# Side-chain replacements in a minibinder against a DUF5615 protein

A proline in a surface loop, its ring offering a small nonpolar face, marks this site on a DUF5615 domain-containing protein from Alphaproteobacteria. Nearby lie helical segments and a strand. All structures and effects on binding described here are computed by a predictive model, not measured.

Target sequence: MKFLIDANLPDQLTREFVDAGHECTHVETILPRYSPDTTIARIANETGAVVVSRDSDYAQFSRDGLLTAPLIWVRLGNLRRAALAAAIRSRLPAIINSIEAGERIIVIR

Starting binder, 86 residues: NREERRREYMRETDKAIVEAAILKMRIILRGSATPAQRARYRELLRELRQALRDARDYLDPNDPEDRAFRQELRDFIRDFALLVAQ

Predicted complex (target, then binder):
Amino acid sequence: MKFLIDANLPDQLTREFVDAGHECTHVETILPRYSPDTTIARIANETGAVVVSRDSDYAQFSRDGLLTAPLIWVRLGNLRRAALAAAIRSRLPAIINSIEAGERIIVIR
Amino acid sequence: NREERRREYMRETDKAIVEAAILKMRIILRGSATPAQRARYRELLRELRQALRDARDYLDPNDPEDRAFRQELRDFIRDFALLVAQ
């Protein structure tokens, strides 16, 4: 499975997805820093990559049909990077199962 | 009309940026470019450079949004061109 991590999340999160056997790219490795969310959504749609973001705009894009790829919507509080990584790692099997079951928006609280 | 041509220019330029970003992502994940990917890379780089030159025909240099788009395009081209060095 492919994952695309938005700029509002640390690039260290790519490790958690790669360690679980998935492909993962942080948006800043392929796009300039201020690239529009719509550009990121189009990349996700064309590659089938699951978007991982804190931004509610992607949830709205999914509801509007602008984002057809799955979304992991991170709504965890202000965690330090290690705690955020651990929270993602522990939830990742359930997240994958939800995506495979056809859920489009997976909220992480 | 002028606004329609601006929107079409921006749409076509965004399409080229998306395709180039996807190609960059695939090359990075693979670790190197195939001959076909390298040929496509050169084509996209030429297309993006032409889009930057065309900006003066479609974008207003005094409009803050158009200046930002032009700067983003310039920055993207710079970073995309570095991929050739591999």

Initially, the binder's first helix supplies most of the interface through Ala21, Ile22, Lys24, Met25 and Leu29, while Phe76 on its third helix meets the target's Pro32. Each variant carries one replacement in the binder and is compared with the baseline, the best design up to that point.

## D14E

What the D14E variant does to predicted binding, relative to the baseline, is improve it. Neither aspartate nor the longer glutamate makes a steady target contact from this first-helix position, so contacts do not explain the gain. Glutamate's greater helix propensity may contribute. Glu14 joins the baseline.

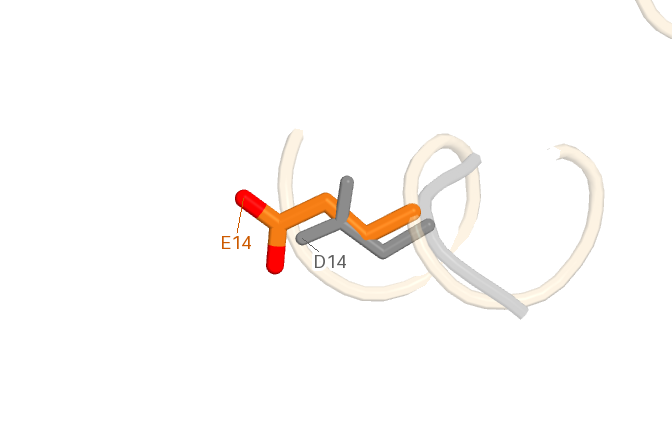
D14E, with the old side chain gray and the new one orange; target residues, blue in the close-ups, are too distant to appear here. Throughout, dashed lines are the polar contacts of just the one model drawn; some don't hold up in repeat predictions, and the text doesn't count them.

## A21K

The A21K variant is expected to bind far worse. The binder's Ala21 rests against the target's Leu31, but with lysine the model cannot place the binder confidently. A long, charged side chain probably finds no room where a methyl group fits. Alanine stays.

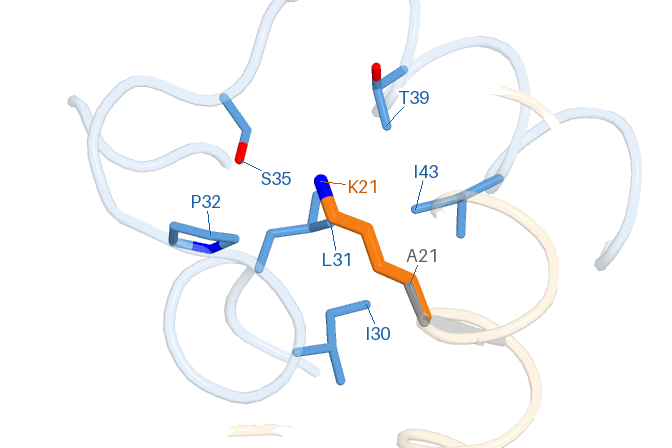
A21K laid onto the earlier design's pose, near target Ile30, Leu31 and Ile43.

## L29Q

The L29Q replacement strengthens predicted binding. In the baseline, the binder's Leu29 only grazes Glu23 and Thr25 on the target's strand, whereas glutamine lies against Glu23. A polar amide plausibly suits this acidic neighbor better than leucine does. Gln29 is carried forward.

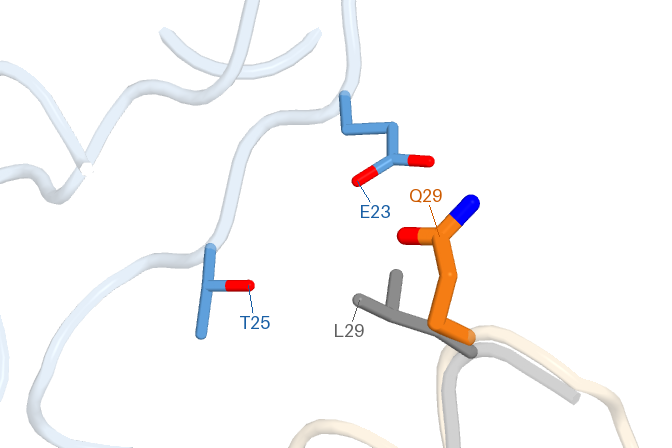
L29Q beside target Glu23 and Thr25.

## V18Q

The effect of V18Q on predicted binding is a large reduction. The binder's Val18 sits against the target's Arg42 and Ile43; glutamine keeps only Arg42. Elsewhere, binder Ile17 gains target Pro32 and binder Ala21 gains target Ile30, while binder Asp75 leaves Pro32. Losing nonpolar cover over Ile43 may unsettle the fit. Valine is retained.

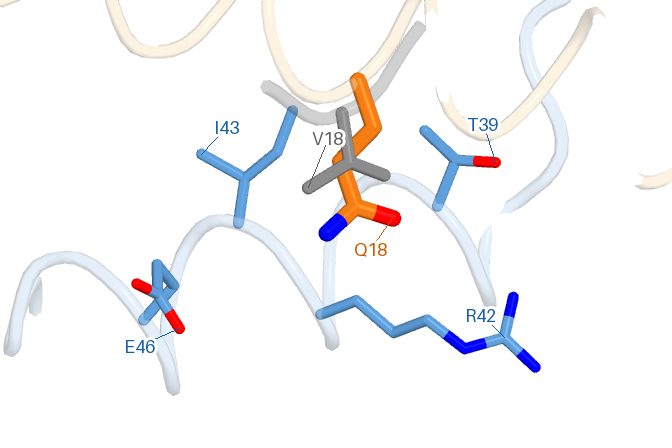
V18Q with target Thr39, Arg42, Ile43 and Glu46.

## M25K

The M25K variant is predicted to bind much worse. The binder's Met25 nestles among the target's Thr25, Ile30 and Thr47, and with lysine no reliable arrangement of the complex emerges. The side chains are similar in length, which suggests that burying a charge is the difficulty. Methionine remains.

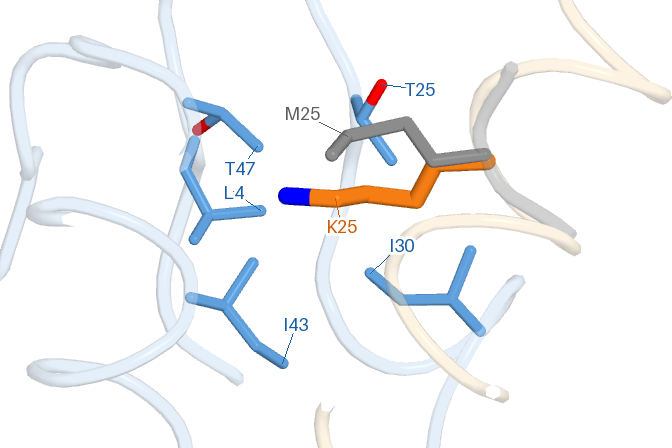
M25K superimposed on the earlier design's pose, among target Leu4, Thr25, Ile30, Ile43 and Thr47.

## F76M

The F76M replacement leaves predicted binding about as it is. The binder's Phe76 covers the target's Leu31 and Pro32, and methionine reaches only Pro32. A flexible nonpolar chain apparently serves about as well as the ring. The baseline keeps phenylalanine.

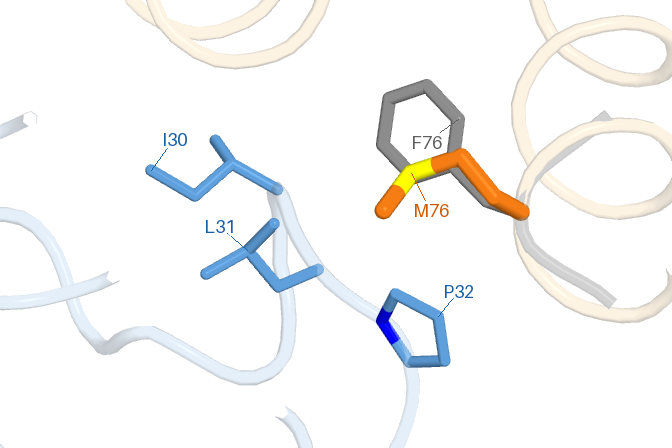
F76M next to target Ile30, Leu31 and Pro32.

## I28W

What I28W does to predicted binding is reduce it sharply. The binder's Ile28 just brushes the target's Thr29 and Ile30, while tryptophan presses against both. Binder Ala21 gains target Ile30, but binder Asp75 loses target Pro32. The bulky ring may shift the binder, so more local contact need not mean a better interface. Isoleucine stays.

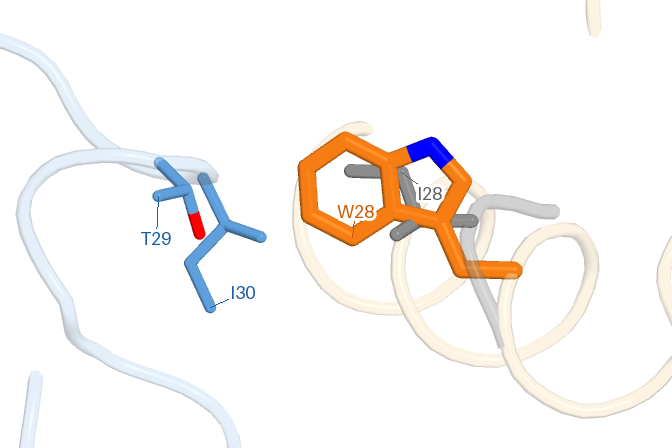
I28W beside target Thr29 and Ile30.

## K15E

The K15E variant is expected to bind worse. The binder's Lys15 scarcely reaches the target's Arg42, whereas glutamate forms a salt bridge with it. Meanwhile, binder Met25 loses target Thr47. Exposed salt bridges often yield little because water competes for both charges, and this one may not repay the lost packing. Lysine is kept.

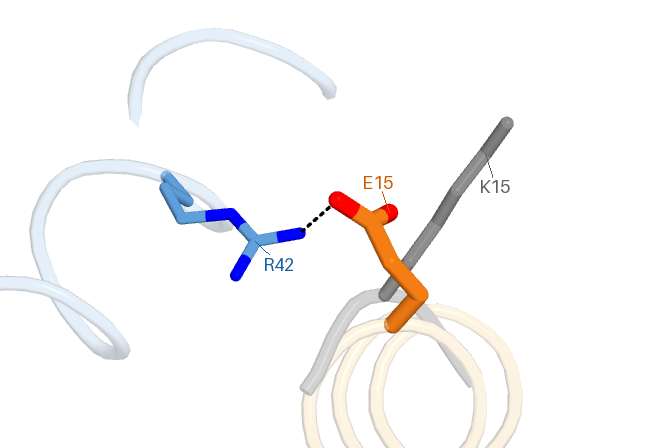
K15E and target Arg42.

## I22T

The I22T replacement weakens predicted binding. The binder's Ile22 spans Ile43, Glu46 and Thr47 on the target's helix. Threonine touches only Thr47, which the binder's Met25 now loses. Though branched like isoleucine, threonine seems too small and polar to cover this surface. The baseline is unchanged.

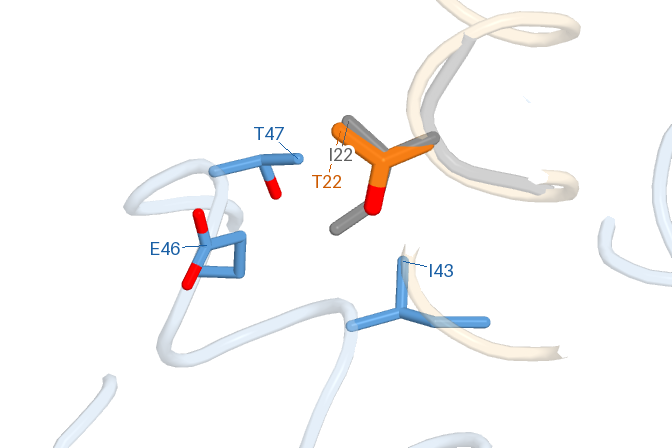
I22T facing target Ile43, Glu46 and Thr47.

## A21L

The effect of A21L on predicted binding is a steep decline. In this baseline, the binder's Ala21 fits against the target's Leu31 and Ile43; with leucine, the placement of the binder becomes uncertain. Since charged lysine and nonpolar leucine fare alike, size is the likely constraint. Alanine is retained.

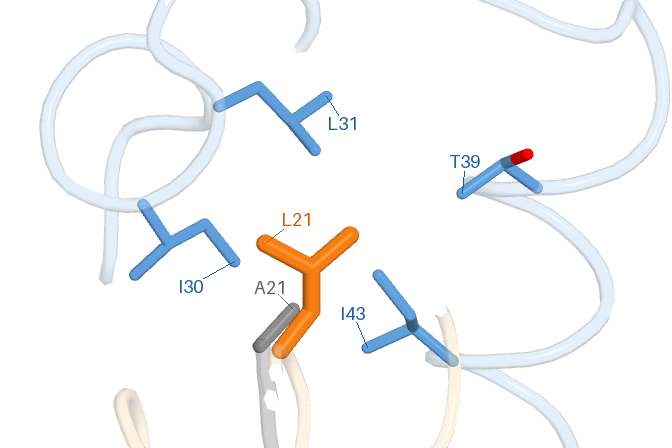
A21L amid target Ile30, Leu31, Thr39 and Ile43.

## I28S

The I28S variant is predicted to bind far worse. Serine gives up isoleucine's light touch on the target's Thr29 and Ile30. As with tryptophan, binder Ala21 gains target Ile30 and binder Asp75 loses target Pro32. Such slight direct contacts hardly explain the penalty; a medium-sized nonpolar residue may help hold the binder in position. Ile28 remains.

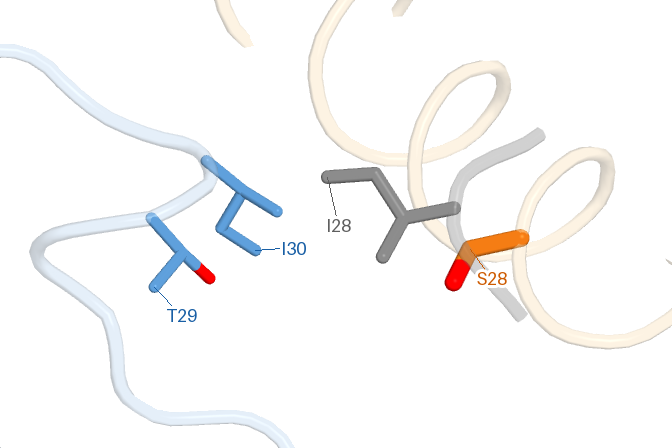
I28S near target Thr29 and Ile30.

## I22F

The I22F replacement greatly weakens predicted binding. Where isoleucine lies across the target's Ile43, Glu46 and Thr47, phenylalanine leaves the model without a trustworthy docking position. Taken with threonine, this suggests a space that needs filling but cannot take a rigid ring. Isoleucine is kept.

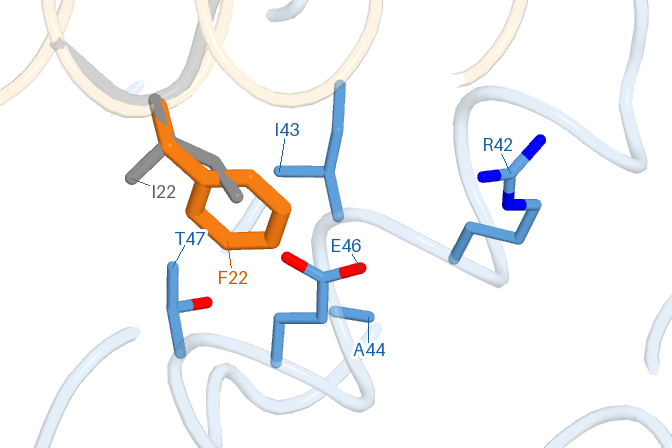
I22F overlaid on the earlier design's pose, by target Arg42, Ile43, Glu46 and Thr47.

## K24I

What K24I does to predicted binding is lower it. The binder's Lys24 donates a hydrogen bond to the backbone of the target's Thr29 and leans on Ile30. Isoleucine preserves the Ile30 contact but has no side-chain donor, which probably accounts for the decline. Lysine stays.

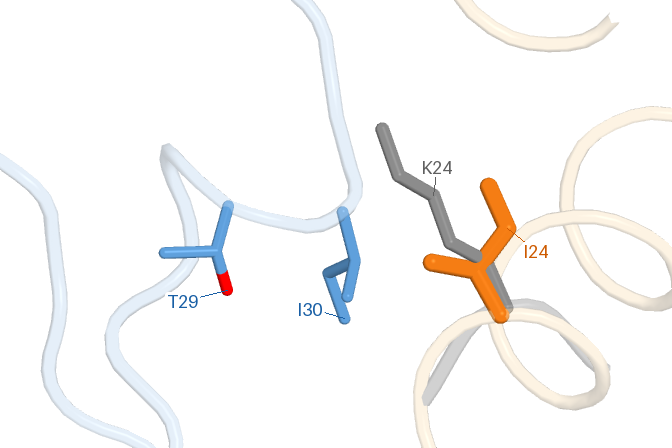
K24I alongside target Thr29 and Ile30.

## E72D

The E72D variant is expected to bind worse. Glu72, on the binder's third helix, skims the target's Pro32, Tyr34 and Pro36. Aspartate no longer reaches Pro36, and binder Met25 loses target Thr47. A shorter side chain that keeps its charge seems to cover this loop less well. The replacement is not adopted.

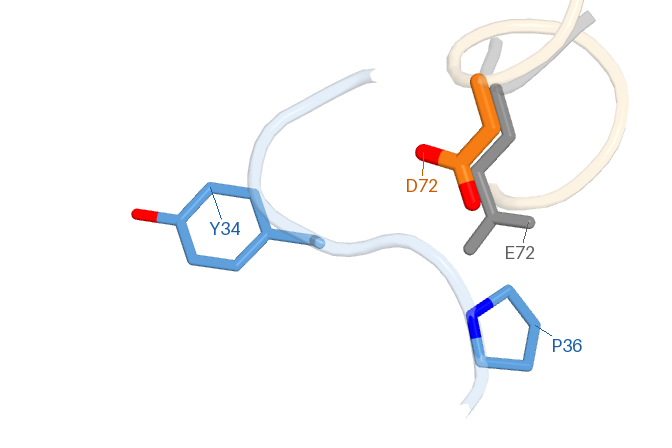
E72D near target Tyr34 and Pro36.

## E72F

The E72F replacement greatly strengthens predicted binding. Where glutamate only skims the loop, phenylalanine settles against the target's Pro32, Ser35, Pro36 and Thr39. Aromatic rings pack favorably on prolines, a likely source of the gain. The binder's Glu14 also acquires hydrogen bonds to target Thr38 and the backbone of Thr39, although binder Ala21 loses target Leu31. Phe72 enters the baseline.

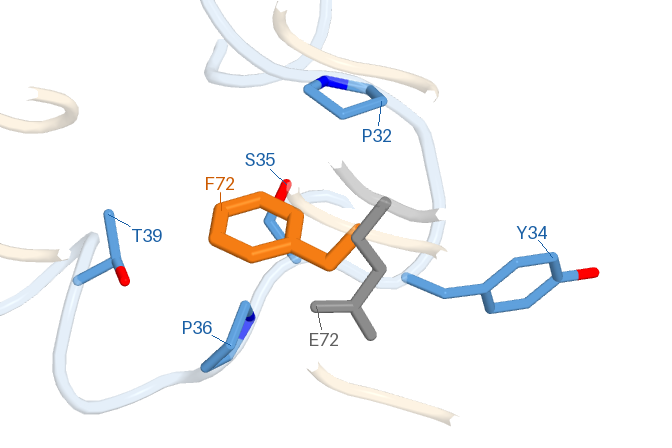
E72F with target Pro32, Tyr34, Ser35, Pro36 and Thr39.

## F76K

The effect of F76K on predicted binding is a large loss. Lysine keeps phenylalanine's contact with the target's Pro32 but not with Leu31. Binder Glu14 loses its hydrogen bonds to target Thr38 and Thr39, and binder Val18 loses target Arg42. Methionine also gave up Leu31, without penalty in an earlier baseline, so charge is the likelier cause. Phe76 remains.

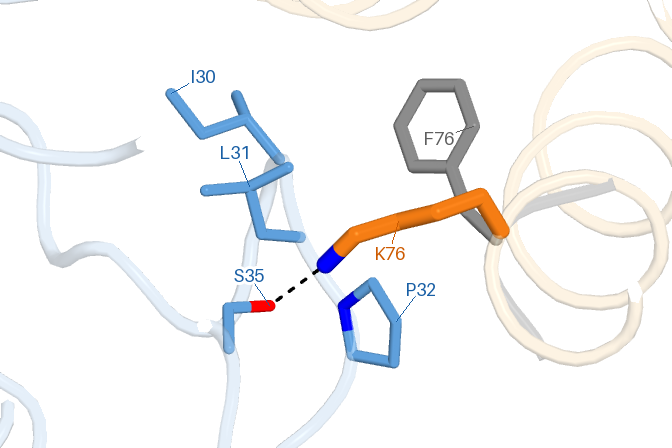
F76K beside target Ile30, Leu31, Pro32 and Ser35.

## R56G

The R56G variant is predicted to bind about as well as the baseline. Position 56 lies on the binder's second helix, and neither arginine nor glycine contacts the target steadily, which is consistent with the result. Arginine is retained.

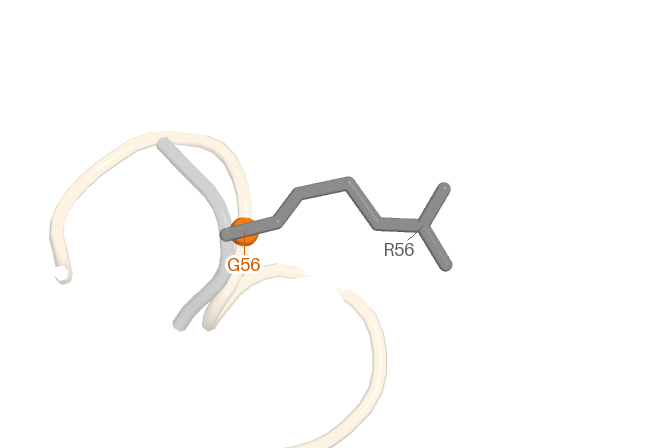
R56G, with no target residue near enough to be drawn.

## The resulting design

The best design combines D14E, L29Q and E72F. It is predicted to bind far better than the starting binder, with a confidently modeled interface.

Final sequence: NREERRREYMRETEKAIVEAAILKMRIIQRGSATPAQRARYRELLRELRQALRDARDYLDPNDPEDRAFRQFLRDFIRDFALLVAQ

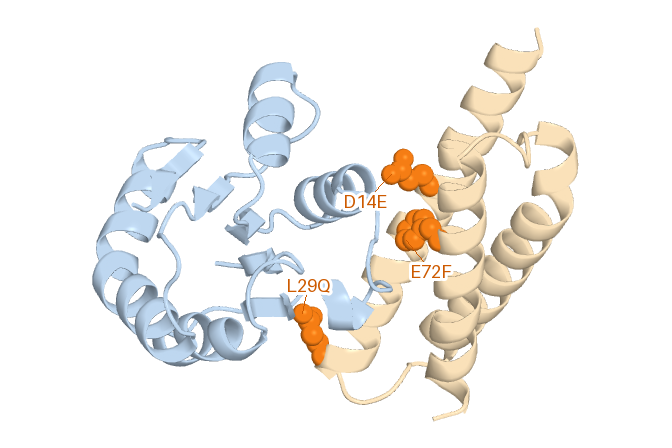
The final complex, with the target pale blue, the binder pale orange and the side chains that differ from the start as orange spheres.

## What the target asks of a binder

The predictions favor a closely fitted nonpolar face on the binder's first helix. Val18, Ala21 and Ile22 converge on the target's Ile43, and Met25 covers the target's Thr25 and Ile30. Position 21 seems to need a very small side chain, positions 18, 22 and 28 branched aliphatic ones, and position 25 an uncharged chain.

On the third helix, the predictions favor an aromatic ring at 72 against the target's Pro32 and Pro36, with phenylalanine or methionine at 76 beside Pro32.

Polar residues are favored around these patches. In the final model, binder Glu14 hydrogen-bonds to target Thr38 and Thr39 and forms a salt bridge with Arg42. Lysine is preferred at 24 and glutamine at 29, although neither the earlier hydrogen bond from Lys24 nor the Gln29 contact is evident in that model.

The predictions argue against bulk at 21, 22 or 28, lysine at 25 or 76, polar replacements at 18, 22 or 28, and acidic replacements at 15 or 72. A new contact appears worthwhile only when the rest of the interface accommodates it.